An aspartate in a loop of the target sits where much of the starting nanobody's CDR2 converges, close to a patch of aromatic and aliphatic side chains. The target is an AP2 domain-containing protein from the Rhizobium/Agrobacterium group, possibly a single domain of it.

Target sequence: MISFDYTDGAGVYAGKATRGRSGLRYRRFETAAEALRFAVEDMPGAQQRGSLLEVNEARFDHNQIRALYDAPDYPLSRRSK

Starting nanobody: AVQLQASGGGFVQPGGSLRLSCAASGFTSGLIVMGWFRQAPGKEREFVSYINLVSGKTIYEDSVKGRFTISRDNSKNTVYLQMNSLRAEDTATYYCAANDAGDLRGGGKAYWGQGTQVTVSS

This is the structural model for those sequences.
């Protein structure tokens, strides 16, 4: 069973970007909730479709990222959308 | 193709119990959220219960708290709704839903199963 707490540490791999354009391909966050907000609210849309969230040993694709972010138990305020 | 199969409805007396099942298939990624909604004739569809399959968190509509329990089968993409202490106002068609993006209650894209009828009457 894949599970995590929204307070667990997490990382985000940016989606496919053209070579030489992005300074960030992976970014670590203190909590999964913050990582999810970054992946949905701050990343450019072009990078979101190929992005991955990593929490502990599990990886989540962009559809799962959106679902976790939109979940009613998501703990942070959503800044846009 | 994504499919949700809801089952387990029936006719029951007040104070009785039923257990609904929802089996999901056709999803290529692991599901994150599943839930139950209900709609009585002439009423809007209302939220009943929700489970985040990753966090394990459950949420219930206030009128069913303490009476209904949502759970999952850890070996399957199946969730259950155990309904105890049923009342006449619980009579409705119950729908299960899964969302691979967006809020199950909102305008996001949700996949819906066929409903299963629950009738609570003397």
């Amino acid at each position: 069973m894949i599970s995590f707490d929204y307070t667990d540490g997490a990382g985000v791999y940016a989606g496919k970007a053209t070579r030489g354009r992005s300074g960030l391909r992976y970014r670590r966050f203190e909590t999964a909730a913050e990582a999810l907000r970054f992946a949905v609210e701050d990343m450019p849309g072009a990078q979101q479709r190929g992005s991955l969230l990593e929490v502990n040993e599990a990886r989540f694709d962009h559809n799962q990222i959106r679902a976790l972010y939109d979940a009613p138990d998501y703990p942070l305020s959503r800044r846009s959308k | 193709a994504v499919q949700l199969q809801a089952s387990g409805g029936g006719f029951v007396q007040p104070g009785g119990s039923l257990r609904l099942s929802c089996a999901a298939s056709g999803f290529t990624s692991g599901l994150i959220v599943m839930g139950w909604f209900r709609q009585a004739p002439g009423k809007e569809r209302e939220f009943v219960s929700y489970i985040n399959l990753v966090s394990g968190k459950t949420i219930y509509e206030d009128s069913v708290k303490g009476r209904f329990t949502i759970s999952r089968d850890n070996s399957k993409n199946t969730v259950y709704l155990q309904m105890n202490s049923l009342r006449a106002e619980d009579t409705a068609t119950y729908y299960c839903a899964a969302n691979d993006a967006g809020d199950l209650r909102g305008g996001g894209k949700a996949y819906w199963g066929q409903g299963t009828q629950v009738t609570v009457s003397s």

However reasonable they look, the structures and binding effects described here are all computed, and none is measured. Residues are numbered sequentially along each chain, not by an antibody scheme. Each candidate edits the working design, the best nanobody so far, and is compared with it.

G30P/N52F is predicted to bind worse than the starting nanobody. In CDR1, Gly30 makes a backbone hydrogen bond to target Gln64, while Asn52 in CDR2 hydrogen-bonds to target Tyr6 and the loop aspartate, Asp73. The candidate cannot be placed reliably on the target. Proline restricts the backbone and phenylalanine lacks asparagine's polar groups, so either edit could be responsible.

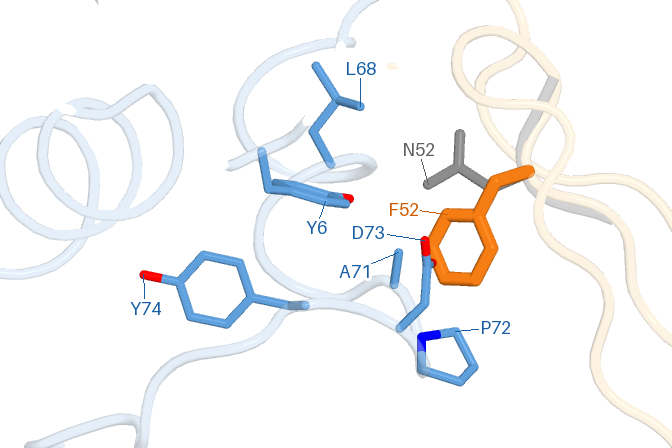
N52F laid onto the earlier pose near target Tyr6 and Asp73, with the old side chain gray, the new one orange and target residues blue. Here and below, any dashes link polar atoms that lie close in one sampled model; some don't hold up in repeat predictions, and the text doesn't count them.

V33K/K57T is expected to reduce affinity. The binder's Val33 only grazes target Ala67 and Ala71, and its Lys57 rests against target Asp73. The new binding geometry is uncertain, but the edits may misplace a positive charge, removing one beside an acid and adding one beside nonpolar residues.

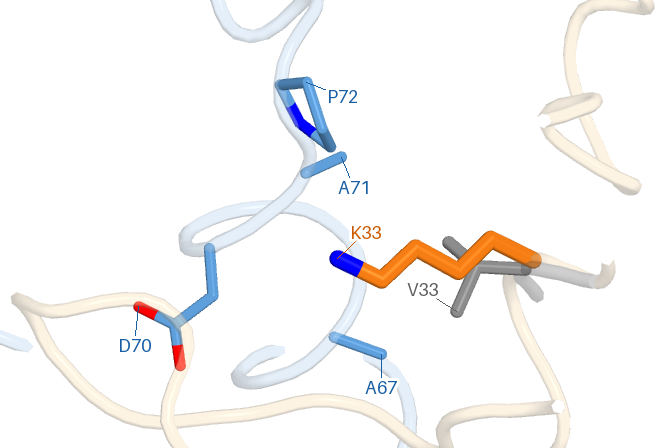
V33K overlaid on the earlier pose, with target Ala67, Asp70, Ala71 and Pro72.

With V54I, the modelled interface improves. Like valine, isoleucine at this CDR2 position nestles against target Ser3, Phe4, Phe60 and Leu68 and shares a main-chain hydrogen bond with Phe4. Its extra carbon probably fills the hydrophobic patch more fully, although the binder's Ile32 loses its contact with target Phe60 in this model. V54I joins the working design.

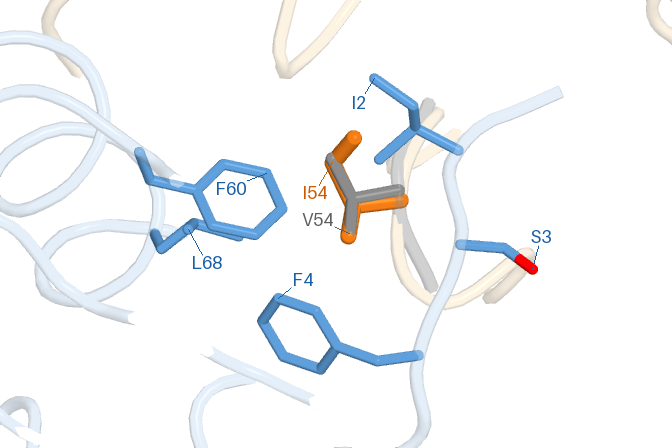
V54I among target Ser3, Phe4, Phe60 and Leu68.

S55T/D100S is expected to be a stronger binder, and both edits are carried forward. Thr55 keeps serine's contact with target Tyr6 and its hydrogen bond to target Asp73, while adding a methyl group. In CDR3, Asp100 skims target Asn63, Gln64 and Ala67, whereas Ser100 has no lasting contact. Snugger packing or the removal of a negative charge could explain the gain, and the two cannot be separated here.

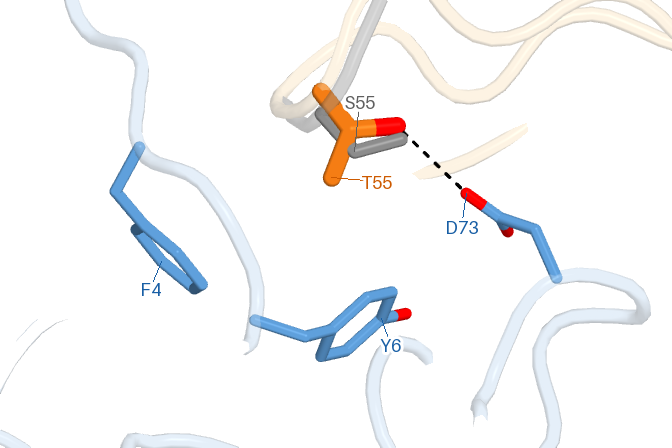
S55T beside target Phe4, Tyr6 and Asp73.

A101S is predicted to be harmless, with no clear benefit. Ala101 in CDR3 makes no sustained contact, and serine only brushes target Arg66, Ala67 and Asp70, apparently too lightly to matter. The working design keeps alanine.

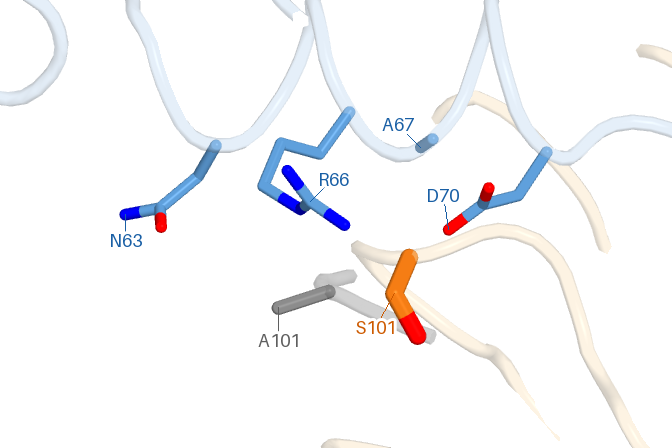
A101S near target Arg66, Ala67 and Asp70.

Y50N/G102N/R105N is predicted to bind far worse, and no dependable pose emerges. Before the edits, the binder's Tyr50 lies against target Pro72 and hydrogen-bonds to Asp73. In CDR3, Gly102 just reaches target Asp70, and Arg105 sits near the like-charged target Arg78. Losing the tyrosine's ring and reach is a plausible cost that any relief of repulsion fails to offset, though the edits are not isolated.

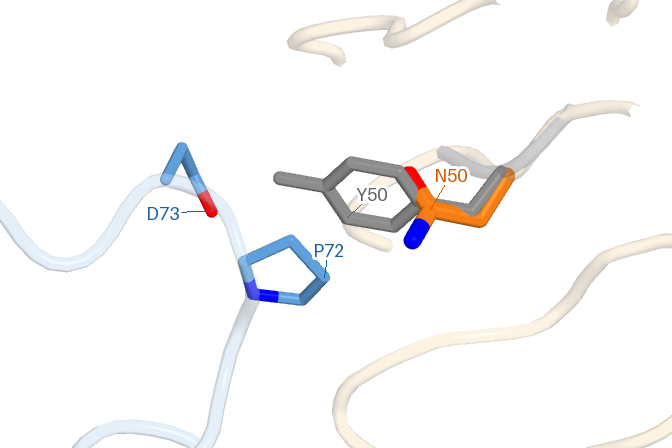
Y50N superimposed on the earlier pose, beside target Pro72 and Asp73.

Under S29K/Y50W/K57R, the modelled interface deteriorates sharply. Ser29 in CDR1 hydrogen-bonds to target Asp61 and leans on Gln64, but lysine scarcely meets either. Trp50 still covers target Pro72 without bonding to Asp73, and Arg57 contacts that aspartate as lysine does. The lost hydrogen bonds are the likeliest cause, which hints that a ring alone is not enough at binder position 50.

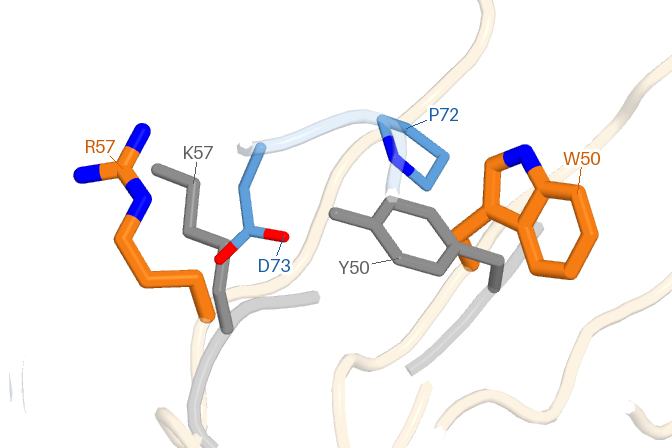
Y50W and K57R with target Pro72 and Asp73.

T55I/G102H is expected to be a much weaker binder. Isoleucine has no hydroxyl to maintain Thr55's hydrogen bond to target Asp73, and histidine adds bulk where Gly102 approaches target Asp70. Both explanations are inferences from the working design, because the candidate's own placement is uncertain.

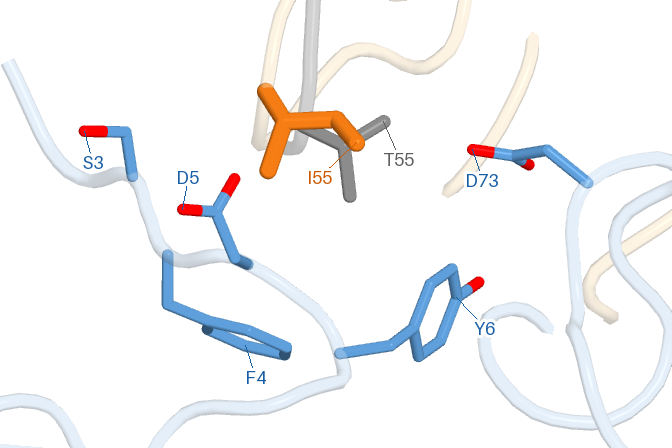
T55I laid onto the earlier pose, near target Phe4, Tyr6 and Asp73.

V33Y/K57S/A101S is predicted to be harmful. Tyr33 settles against target Ala67 and Ala71, where valine has only a glancing contact with Ala71, and Ser101 grazes target Ala67 and Asp70. Ser57 still touches target Asp73 but carries no charge, and the binder's Asn52 loses its hydrogen bond to target Tyr6. The added packing may come at the expense of the neighbouring polar network.

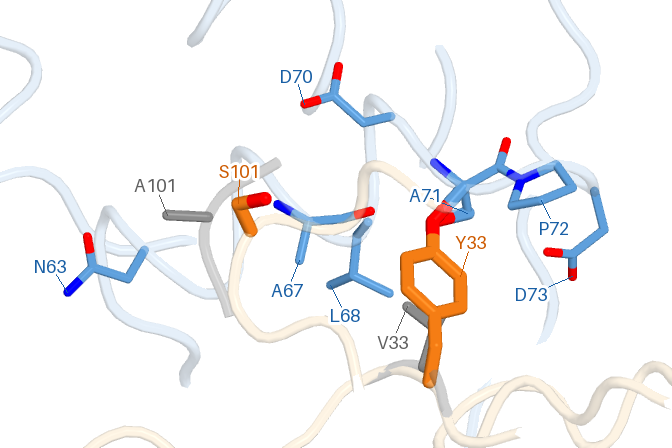
V33Y and A101S near target Ala67, Asp70 and Ala71.

K57H leaves predicted binding about the same. Histidine lies against target Asp73 as lysine does, and the binder's Gly102 gains a backbone hydrogen bond to target Asp70. Since histidine is mostly neutral, a full positive charge seems dispensable here. Lys57 stays in the working design.

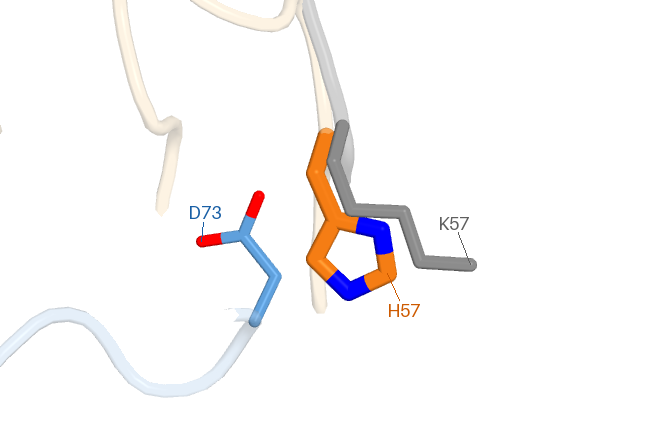
K57H next to target Asp73.

G30T/S100G/K109Y is expected to enhance affinity, and the working design takes all three edits. Thr30 retains the backbone hydrogen bond to target Gln64, Gly100 now comes lightly against target Arg66 and Ala67, and binder position 109 has no consistent contact before or after. Elsewhere in CDR3, Gly102 gains a backbone hydrogen bond to target Asp70 and Leu104 closes on the same residue, while in CDR1 Ser29 gives up its bond to target Asp61. CDR3 may be seating itself better, but no single edit can take the credit.

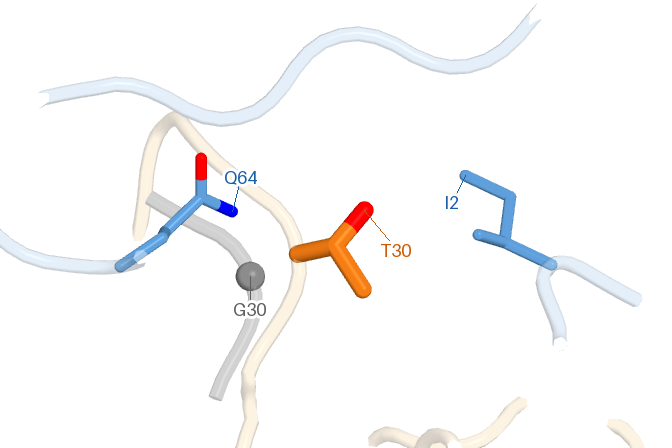
G30T with target Ile2 and Gln64.

I54S is predicted to bind much worse. Serine keeps the main-chain hydrogen bond and contact with target Phe4 and even adds a main-chain bond to target Ser3, but isoleucine's packing against target Ser3, Phe60 and Leu68 is gone. Together with V54I, this suggests that the patch rewards nonpolar bulk, for which an extra hydrogen bond is a poor substitute.

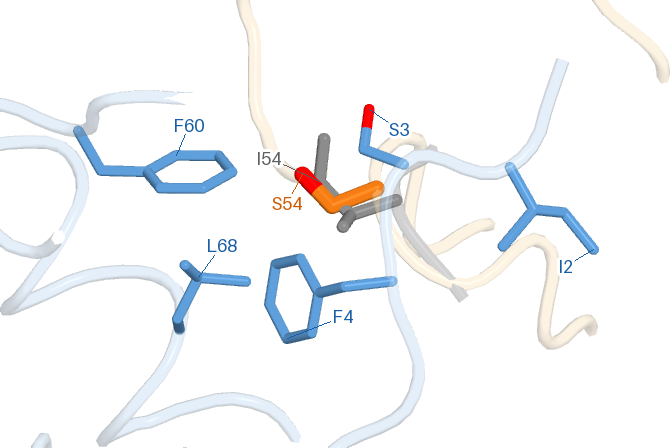
I54S facing target Ser3, Phe4, Phe60 and Leu68.

Y50K is expected to reduce affinity greatly, and it yields no trustworthy pose. Lysine might seem a natural partner for target Asp73, but it offers neither tyrosine's flat face for target Pro72 nor its rigidly held hydroxyl. Shape and hydrogen-bond geometry appear to count for more here than opposite charge.

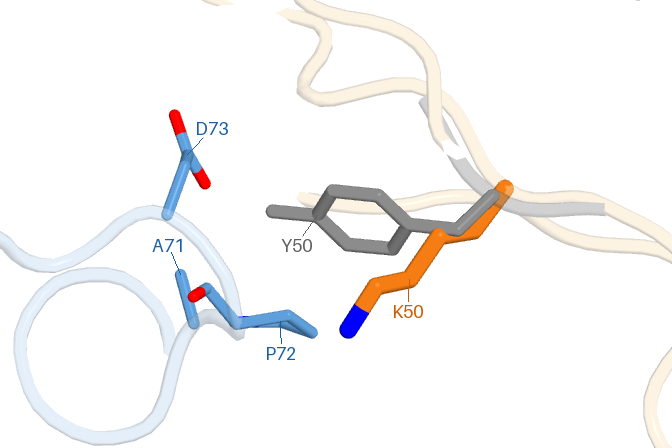
Y50K overlaid on the earlier pose, with target Ala71, Pro72 and Asp73.

I54S/G102Y is predicted to be very harmful. Serine again removes the hydrophobic side chain that meets target Phe60 and Leu68, and tyrosine puts a large ring where Gly102's backbone bonds to target Asp70. The model finds no convincing placement. Because I54S is so costly alone, the result says little about G102Y except that it offers no rescue.

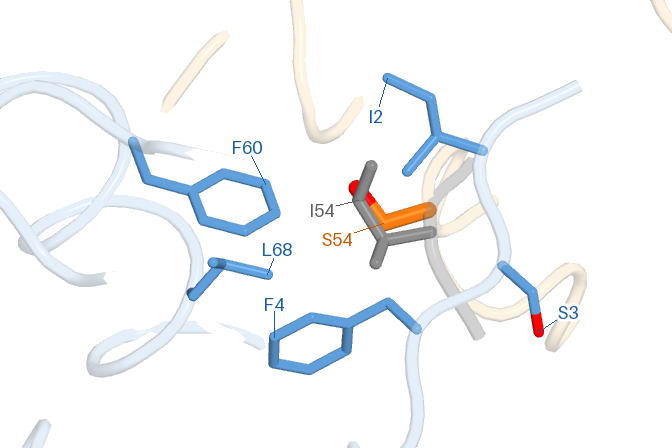
I54S with target Ile2, Ser3, Phe4, Phe60 and Leu68.

With I32H/I54V, the modelled interface deteriorates severely, leaving no reliable pose. In the working design, Ile32 lies against target Phe60, Gln64, Ala67 and Leu68, sharing the hydrophobic patch with the binder's Ile54. Valine at position 54 is less favorable but supports a defined interface in the starting nanobody, so the polar histidine probably accounts for much of the damage.

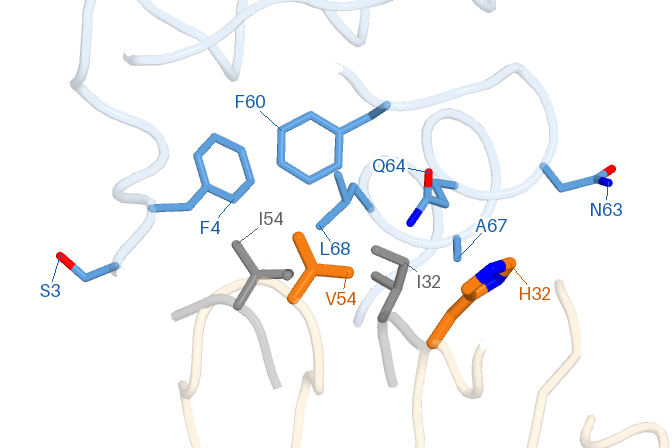
I32H and I54V around target Phe4, Phe60, Gln64, Ala67 and Leu68.

S29N/Y50L/G100Y is expected to be a weaker binder. Asn29 hydrogen-bonds to target Asp61, which Ser29 now only skims, but Leu50 keeps the contact with target Pro72 without the bond to Asp73. Tyr100 loses glycine's light touch on target Arg66 and Ala67, and the binder's Leu104 comes away from target Asp70. The losses in CDR2 and CDR3 seem to outweigh the bond gained in CDR1.

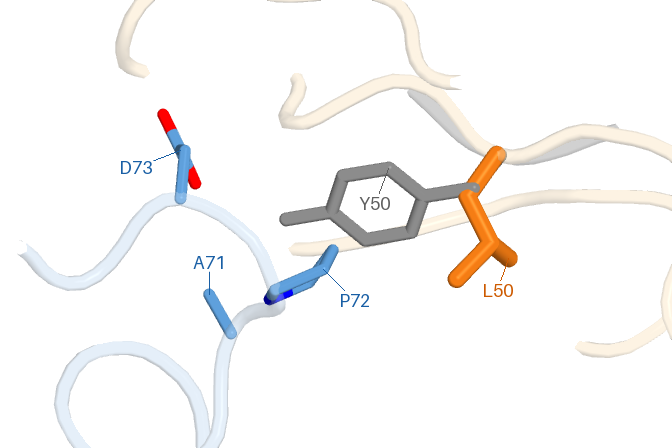
Y50L beside target Ala71, Pro72 and Asp73.

The best design overall carries G30T/V54I/S55T/D100G/K109Y relative to the start. It is predicted to bind far better than the starting nanobody, and its interface is modelled with confidence.

Final nanobody: AVQLQASGGGFVQPGGSLRLSCAASGFTSTLIVMGWFRQAPGKEREFVSYINLITGKTIYEDSVKGRFTISRDNSKNTVYLQMNSLRAEDTATYYCAANGAGDLRGGGYAYWGQGTQVTVSS

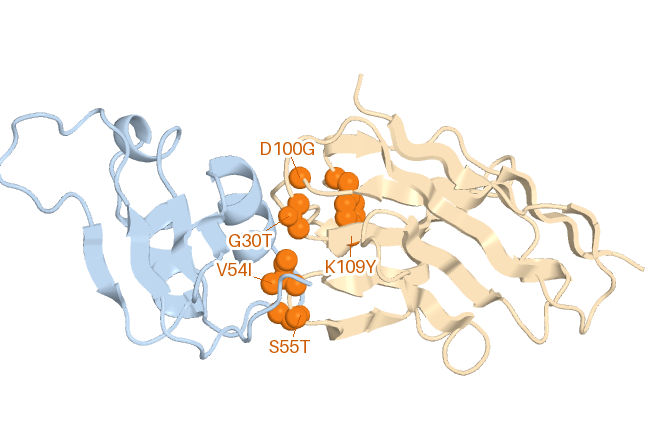
The whole final complex, with the target pale blue, the binder pale orange and the side chains that differ from the start as orange spheres.

The predictions favor a binder that covers this target's hydrophobic patch while satisfying its Asp73. At binder position 54, isoleucine suits target Phe4, Phe60 and Leu68 better than valine and far better than serine, and the binder's Ile32 extends that cover onto the target helix. Around the aspartate, the favored binder residues are Tyr50, whose ring also meets target Pro72, and the small hydrogen-bonding Asn52 and Thr55, which also engage target Tyr6. Position 57 accepts lysine or histidine.

At the edges, the favored design makes backbone hydrogen bonds from Thr30 to target Gln64 and from Gly102 to target Asp70, with its Leu104 against target Asp70 and Pro72. The clearest things to avoid in the binder are a small polar residue at 54 and lysine at 50, and every other replacement tried for Tyr50 also belongs to a candidate with weaker predicted binding. Proline at 30, histidine at 32, larger residues at 33 or 102, and nonpolar ones at 52 or 55 deserve caution too, although that evidence comes only from combined edits.